Nanobody design against a Bacteroidota DUF493 protein

The target is a DUF493 domain-containing protein from Bacteroidota.

Target sequence: MEDLEALLGRLREKLSEQSWPDVYFFKFIVPTDNEKIGMIYAMFDDSADIQMHESKSNKYTSVSIKTVMIDVESILDIYRKASKIEGIISL

Starting nanobody, numbered sequentially along the chain: QVQLVESGGGLVQPGGRLRLSCAASGFTSNNVFVQWYRQSPGTERELVAAIFLSSGTADYGDSVKGRFTISRDNAKTTVYLEMNSLKPEDTATYYCSALFFLNRYWGRGTQVTVSS

Backbone model:
């Protein structure tokens, strides 16, 4: 089995090949739930460009975030926070 | 490593039923979004149904709503597509797909043919 920290370790290696700060794009999907959506928004400050889209049936919601990230560890911390949201899919 | 293996396809008469299975392995959590897609030659791949493994929340394409049911058995890490009232236009290769932490995974597909 492959745990979150192993996945993050591989992502760290990939992201360390480029310079930071830079723009990073996050995309998440969750079963539609205002609390889960709120938890996603709470991970970012008001400088982030956040767009959300509900599926036609309103059963799930995607949230796309464009924001400047200062370093690799800050990006990994976002994914750690996201993983605690039940049902979240990081894209 | 993640693996998705479809089974249950075949030849069936109009009005018949089939149950497709997608056996999934290698996921480290239930934060997985599983989808069934289908594709006929010369067409774009069509989303048929989707399910969150965490909650069982499910969704369907308009063309199959009311006829198909997606379900999960997390103890076996398997997702099912029960297809009822099959029509010739349901003829396609059916693919299981999963979204899990920055990646999309695909099975090899299973053929469903609805014909007299």
């Amino acid at each position: 089995m492959e745990d979150l920290e192993a996945l993050l370790g591989r992502l760290r290696e990939k992201l360390s090949e480029q310079s930071w700060p830079d723009v990073y794009f996050f995309k998440f999907i969750v079963p539609t739930d205002n609390e889960k959506i709120g938890m996603i928004y709470a991970m970012f400050d008001d400088s982030a460009d956040i767009q959300m889209h509900e599926s036609k049936s309103n059963k799930y919601t995607s949230v796309s975030i464009k924001t400047v990230m200062i370093d690799v560890e800050s990006i990994l911390d976002i994914y750690r926070k996201a993983s605690k949201i039940e049902g979240i899919i990081s894209l | 490593q993640v693996q998705l293996v479809e089974s249950g396809g075949g030849l069936v008469q109009p009005g018949g039923r089939l149950r497709l299975s997608c056996a999934a392995s290698g996921f480290t959590s239930n934060n997985v979004f599983v989808q069934w897609y289908r594709q006929s030659p010369g067409t774009e791949r069509e989303l048929v149904a989707a399910i969150f493994l965490s909650s069982g929340t499910a969704d369907y394409g308009d063309s199959v709503k009311g006829r198909f049911t997606i379900s999960r058995d997390n103890a076996k890490t398997t997702v099912y597509l029960e297809m009822n009232s099959l029509k010739p236009e349901d003829t396609a290769t059916y693919y299981c797909s999963a979204l899990f932490f920055l990646n999309r995974y695909w099975g090899r597909g299973t053929q469903v043919t609805v014909s007299s």

All structures and binding outcomes here are computed predictions about the interface, and none has been tested by experiment.

Trial 1. N31L+A58Y, in CDR1 and CDR2, greatly reduces predicted binding relative to the starting design. Binder Asn31 hydrogen-bonds to the backbone of target Ser83 and Gly87, which a leucine side chain cannot do. Position 58 only grazes target Lys59 as either residue. The binder shifts, and its Thr28 loses target Met1 and Glu2. The missing hydrogen bonds are a plausible cause, though neither mutation is tested alone.

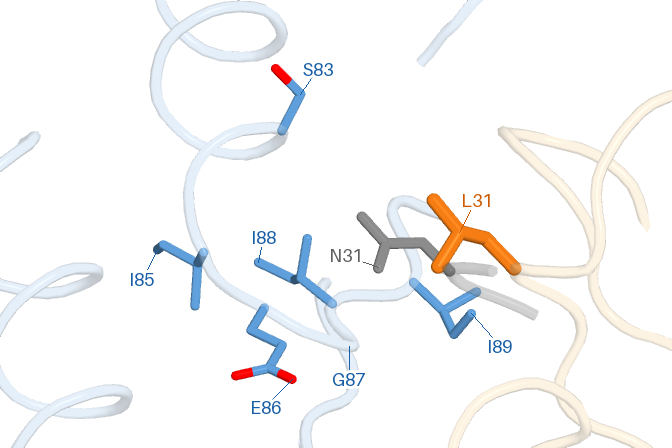
N31L beside target Ser83 and Gly87, with the old side chain gray, the new one orange and target residues blue. These views use one predicted model apiece and draw its polar contacts as dashes; the text follows the consensus of the predictions, so the two can differ.

Trial 2. T28I+F101Y, in CDR1 and CDR3, underperforms badly in silico. In the running best, Thr28 hydrogen-bonds to the backbone of target Glu2, and Phe101 sits among target Leu4, Leu7, Leu8 and Tyr79. The variant cannot be placed reliably. Removing a bonding hydroxyl at one site and adding one among leucines at the other could both be costly.

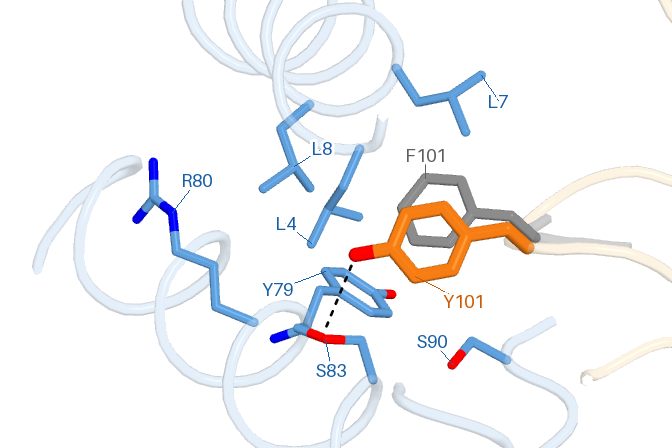
F101Y with target Leu4, Leu7, Leu8 and Tyr79.

Trial 3. T28N+F52Y+F100G, one mutation per CDR, is expected to hurt severely. No dependable complex emerges. Besides altering the contact with the target's N-terminus, the mutations add a hydroxyl to binder Phe52, which lies against target Val30, Pro31, Tyr60 and Ile89, and remove the Phe100 ring from target Leu7. Their effects cannot be separated.

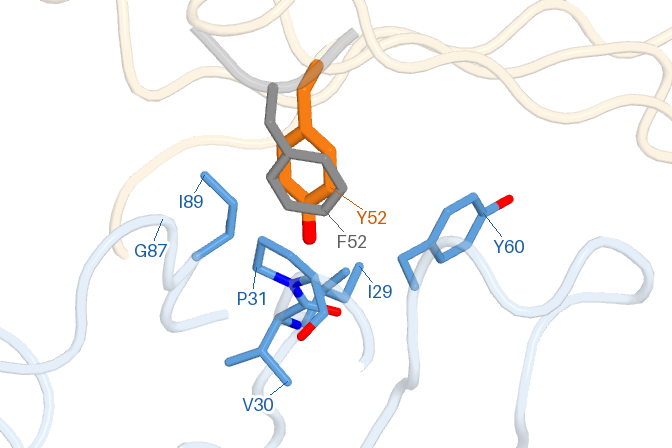
F52Y with target Val30, Pro31, Tyr60 and Ile89.

Trial 4. With T57L+L99I, in CDR2 and CDR3, predicted binding is improved. Binder Leu57 rests on target Pro31, as threonine did. Ile99 keeps target Leu91 and also reaches Ile89, so branching nearer the backbone may suit this hydrophobic patch. Binder Asp59 gains a hydrogen bond to target Ser55, while CDR1 loses those to target Glu2 and Gly87. Both mutations enter the running best.

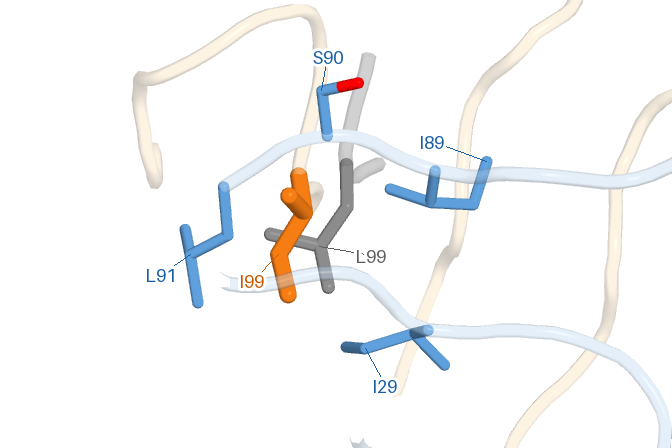
L99I with target Ile89 and Leu91.

Trial 5. T28S+S55D, in CDR1 and CDR2, sharply reduces predicted binding. In the running best, Thr28 only brushes target Asp3, and binder Ser55 has no consistent partner. The variant has no trustworthy placement, and such sparse contacts do not explain why.

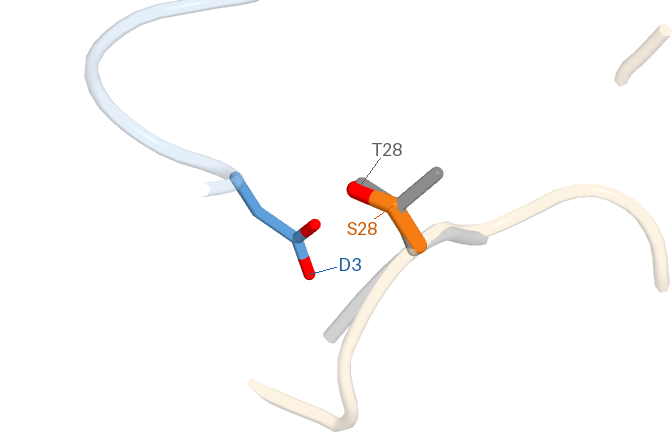
T28S near target Asp3, with the variant laid onto the earlier design's pose.

Trial 6. T28S+I99P falls far below the running best in silico. Its binding geometry is unresolved. Proline replaces the binder isoleucine that spans target Ile89 and Leu91; it also restricts the backbone and removes an amide hydrogen, which might distort CDR3. The share due to Ser28 is unknown.

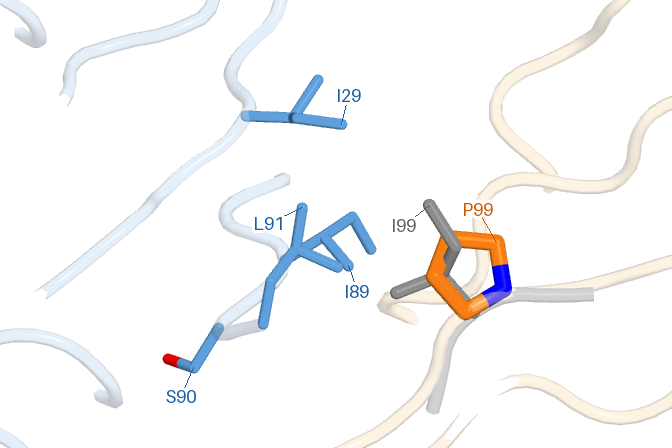
I99P with target Ile89 and Leu91.

Trial 7. For T28S+S55D+I99L, predicted binding is greatly reduced. Again the binder finds no reliable position. Leucine at 99, which touched target Leu91 but not Ile89 in the starting design, does not rescue the pair from trial 5.

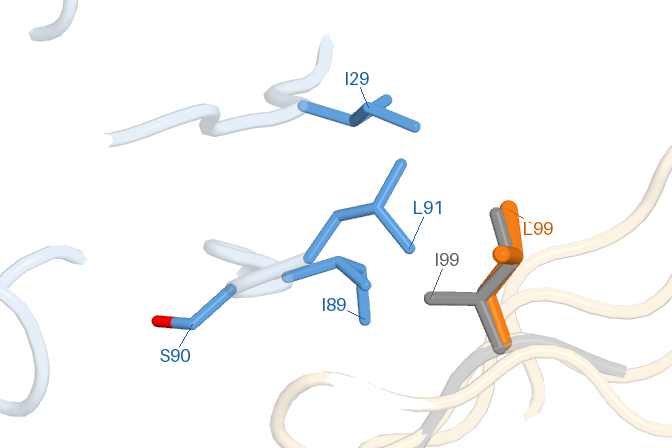
I99L near target Ile89 and Leu91, with the variant laid onto the earlier design's pose.

Trial 8. F33L+F100S, in CDR1 and CDR3, is expected to hurt a great deal. Two binder rings disappear: Phe33 from target Ile29, Tyr60 and Ile89, and Phe100 from target Leu7. Less buried hydrophobic surface is a reasonable explanation, but the modelled complex is too uncertain to show new contacts.

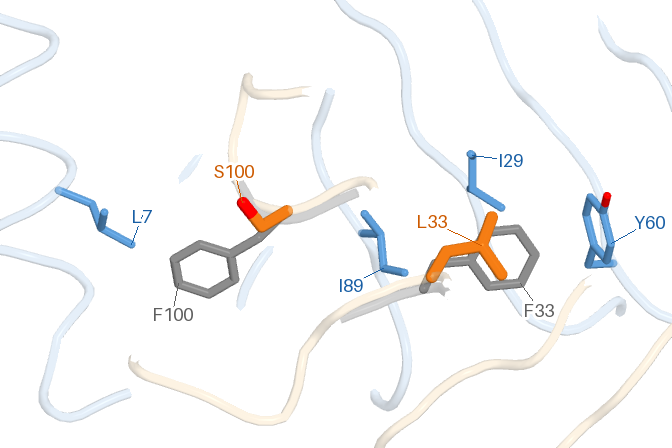
F33L+F100S with target Leu7, Ile29, Tyr60 and Ile89.

Trial 9. L57V+I99L+F101L underperforms in silico. Binder Val57 keeps target Pro31 and adds Lys59, but Leu99 gives up target Ile89. Where Phe101 touched target Leu7, Leu8, Tyr79 and Ser90, the smaller Leu101 reaches only Leu4 and Leu7. Binder Thr28 recovers its N-terminal contacts and Asp59 loses its bond to target Ser55. Thinner CDR3 packing may outweigh the gains.

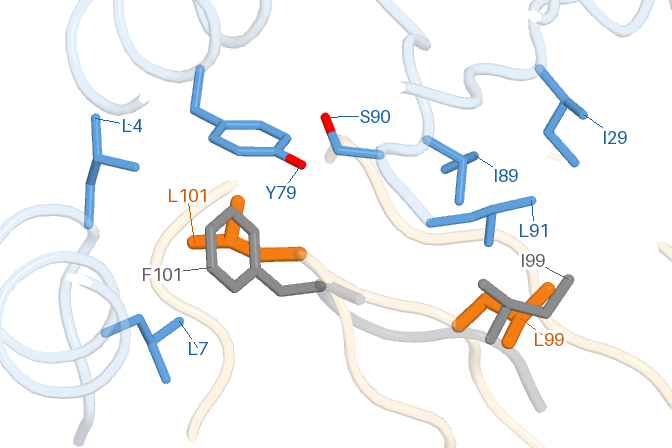
F101L+I99L with target Leu4, Leu7, Tyr79, Ile89 and Leu91.

Trial 10. T28I+F33Y, both in CDR1, strongly reduces predicted binding. Binder Ile28 lies against target Met1, Glu2 and Asp3, though its side chain offers no hydrogen bond. Tyr33 retains target Ile89 but loses Ile29 and Tyr60. New contacts elsewhere, with target Ile88 and Lys59, do not compensate. The tyrosine hydroxyl may be poorly accommodated on this nonpolar surface.

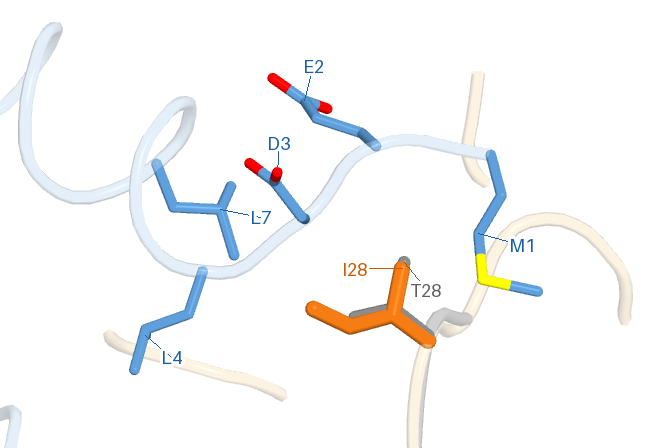
T28I near target Met1, Glu2 and Asp3, with the old binder laid onto the new pose.

Trial 11. T28S+F33M outperforms the running best in silico and replaces it. Binder Ser28 hydrogen-bonds to the backbone of target Glu2, and Asn31 regains its bonds to target Ser83 and Gly87, although Asp59 loses target Ser55 and Phe101 loses Ser90. Met33, like Tyr33, keeps only target Ile89, so that narrower contact cannot alone explain trial 10. Since earlier Ser28 variants fared poorly with Phe33, flexible methionine may let CDR1 settle into its hydrogen bonds.

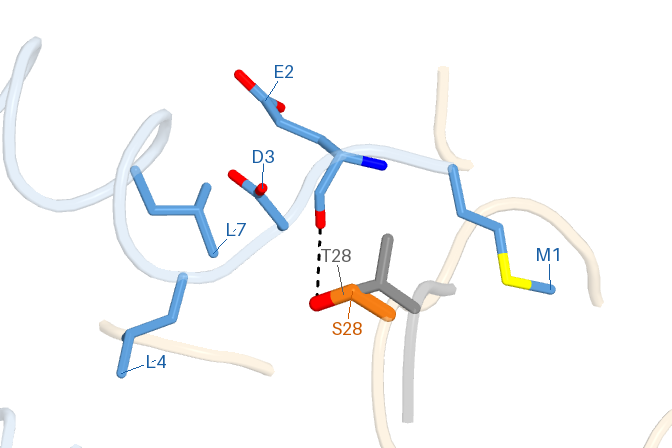
T28S near target Met1, Glu2 and Asp3, with the old binder laid onto the new pose.

Trial 12. S55D+I99L leaves predicted binding essentially unchanged. Binder Asp55 comes just within reach of target Pro31, while Leu99 keeps target Leu91 and loses Ile89. The effects may be small or may cancel, and neither mutation is kept.

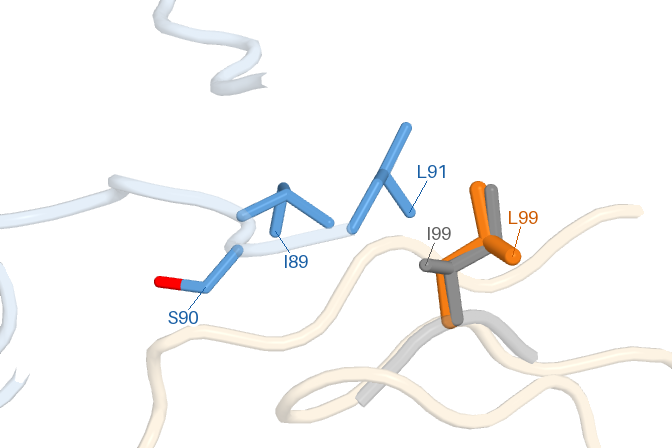
I99L with target Ile89, Ser90 and Leu91.

Trial 13. S28T+M33F+I99D is expected to hurt heavily. No credible binding arrangement is found. The two reversions restore the design from trial 4, which did have one, so the loss points to Asp99. A carboxylate is probably costly to bury against target Ile89 and Leu91.

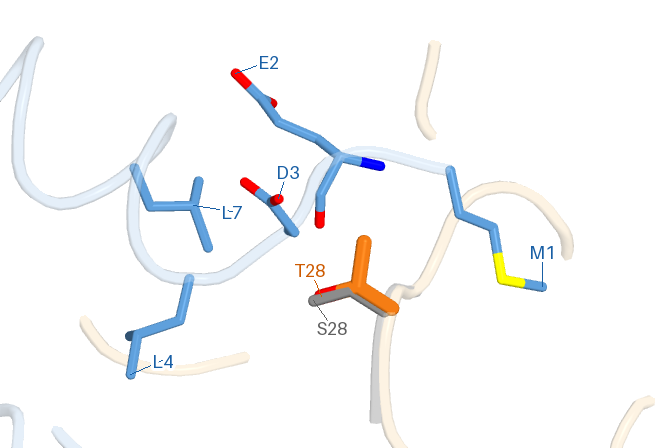
S28T near target Met1 and Glu2, with the variant laid onto the earlier design's pose.

Trial 14. With S54K+F100W, in CDR2 and CDR3, predicted binding drops steeply. Binder Ser54 had skimmed target Glu86 and Gly87, and Phe100 had rested on Leu7. Lysine could in principle pair with the glutamate, but the variant cannot be positioned with confidence. Either larger side chain might crowd its site.

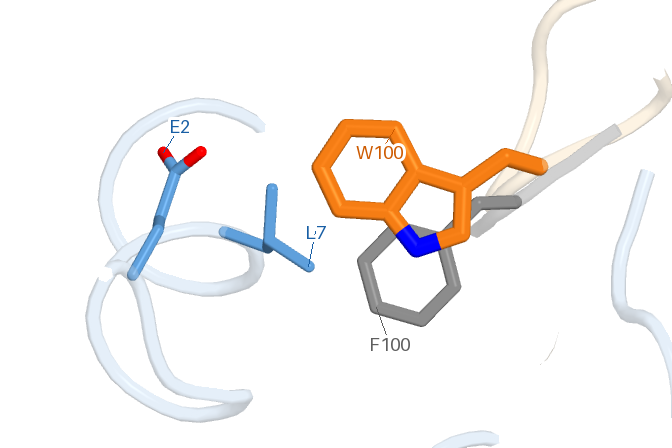
F100W with target Glu2 and Leu7.

Trial 15. I99L+F100T underperforms in silico by a wide margin. Binder Thr100 leaves target Leu7 and only grazes Ile89, Ser90 and Leu91, while Leu99 loses Ile89. Binder Ser28 and Asn31 also lose their bonds to the target backbone. Because I99L was tolerated in trial 12, removal of the Phe100 ring is the likelier cause.

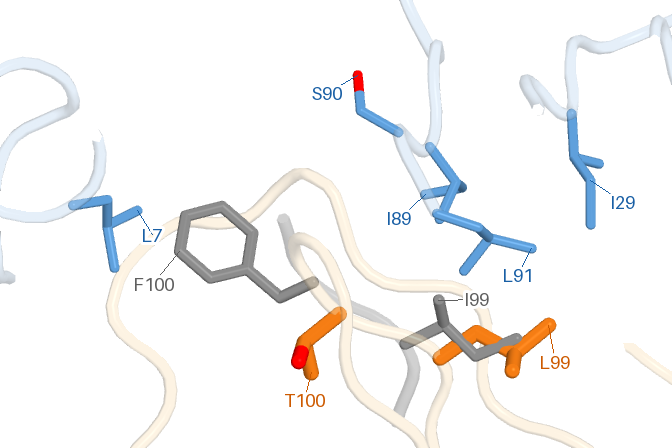
I99L+F100T with target Leu7, Ile89 and Leu91.

Trial 16. N30S+S55D+L57T, in CDR1 and CDR2, improves predicted binding, and all three mutations join the running best. Binder position 30 has no lasting contact before or after. Asp55 now presses against target Pro31, and Thr57 retains Pro31 and Lys59, although binder Ala58 loses a backbone hydrogen bond to that lysine. Fuller coverage of the proline may help, but no mutation is isolated. Ser28 and Asp55, unfavorable together in trial 5, are accommodated in this background.

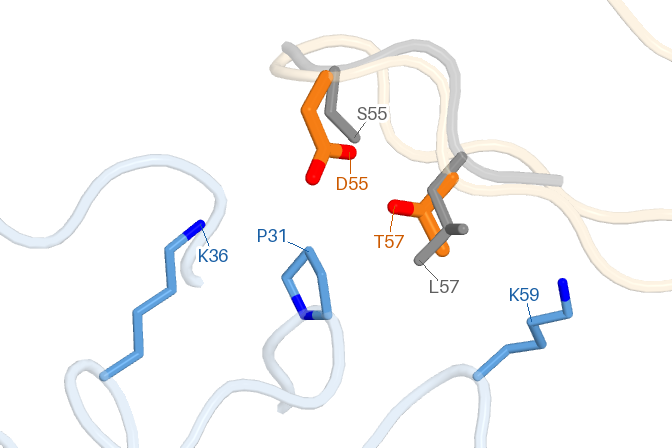
L57T+S55D with target Pro31, Lys36 and Lys59.

Trial 17. F52V+D55L+D59N, all in CDR2, is expected to hurt greatly. Binder Phe52 covered target Ile29, Val30, Pro31, Tyr60 and Ile89, whereas valine reaches only Tyr60 and Gly87. Leu55 keeps target Pro31 and adds Glu86 and Gly87. Asn59 preserves the hydrogen bond to target Ser57 but loses the negative charge and the contact with target Lys59. Losing either the ring or the acidic groups could account for the decline.

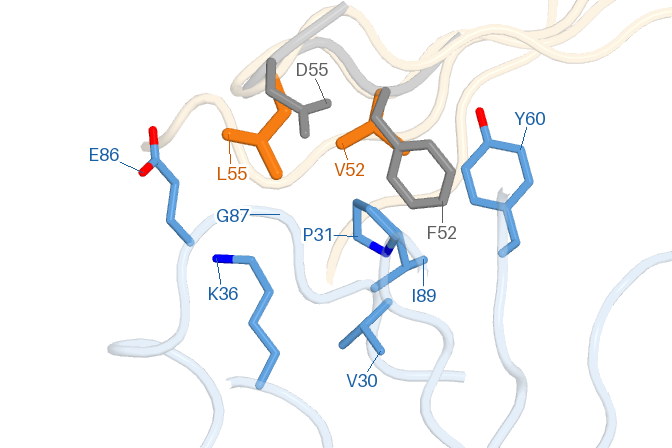
F52V+D55L with target Pro31, Tyr60, Glu86, Gly87 and Ile89.

Trial 18. For F100Q+L102Y, both in CDR3, predicted binding is much reduced. Polar Gln100 hardly reaches target Leu7. Binder Tyr102 keeps target Leu11, Leu91 and the backbone hydrogen bond with Ser90, but loses leucine's packing against Tyr79 and Ser90. Binder Phe101 also loses target Leu4 while gaining Ser90. Both replacements may fit this largely hydrophobic surface less well.

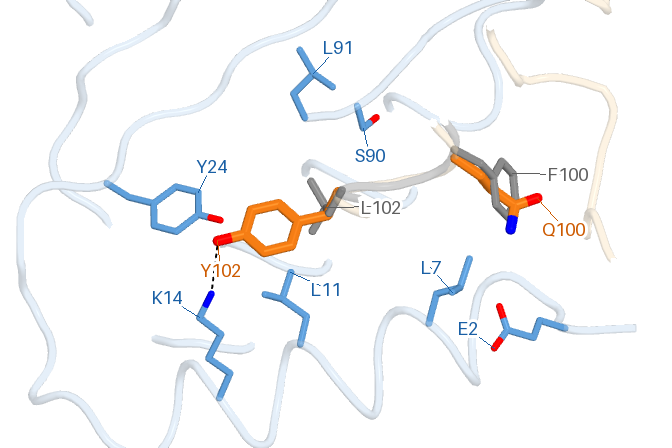
L102Y+F100Q with target Leu7, Leu11, Ser90 and Leu91.

Trial 19. S54N+T57A, both in CDR2, underperforms severely in silico. Binder Asn54 sits more closely against target Glu86 and Gly87 than serine did, while Ala57 loses Pro31 and Lys59 and merely brushes Tyr60. Threonine, leucine and valine all reached the proline, so alanine may be too short, though Asn54 could also contribute.

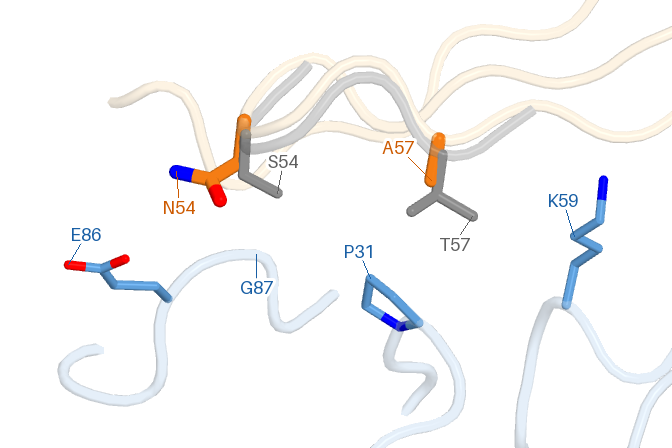
S54N+T57A with target Pro31, Lys59, Glu86 and Gly87.

The overall best is the design from trial 16, which differs from the start by T28S+N30S+F33M+S55D+L99I, position 57 having returned to threonine. It far outperforms the start in silico, and its interface is predicted with confidence.

Final sequence: QVQLVESGGGLVQPGGRLRLSCAASGFSSSNVMVQWYRQSPGTERELVAAIFLSDGTADYGDSVKGRFTISRDNAKTTVYLEMNSLKPEDTATYYCSAIFFLNRYWGRGTQVTVSS

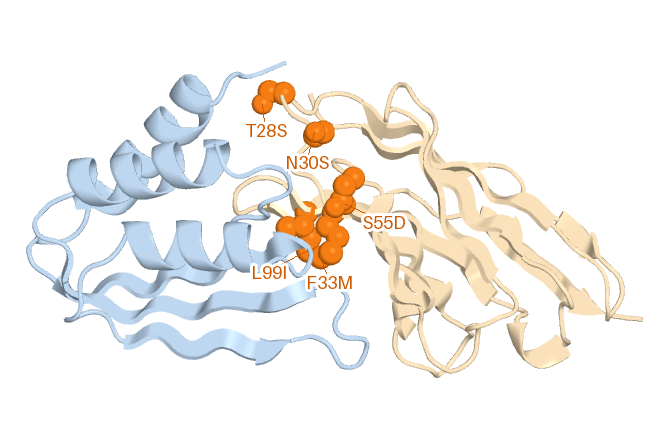
The whole final complex, with the target pale blue, the binder pale orange and side chains that differ from the start as orange spheres.

Against this target, the predictions favor a hydrophobic CDR3. Binder Ile99 spans target Ile89 and Leu91, Phe100 covers Leu7, and Phe101 sits among Leu4, Leu7, Leu8 and Tyr79. Binder Leu102 meets target Leu11, Tyr79 and Leu91 and pairs its backbone with Ser90. In CDR2 they favor phenylalanine at 52 across the target's strands, enough side chain at 55 and 57 to reach target Pro31, and aspartate at 59 beside target Ser57 and Lys59. In CDR1 they favor small polar side chains that bond to the target backbone, Ser28 and Asn31, together with a flexible, nonpolar Met33.

The predictions disfavor aspartate or proline at binder position 99, leucine at 31, tyrosine at 33, alanine at 57, the larger residues tried at 54, and every tested replacement of Phe52, Phe100, Phe101 or Leu102. These mutations all came in combinations, so the individual preferences are inferences. Extra peripheral contacts are not expected to make up for disturbed hydrophobic packing or lost hydrogen bonds to the target backbone.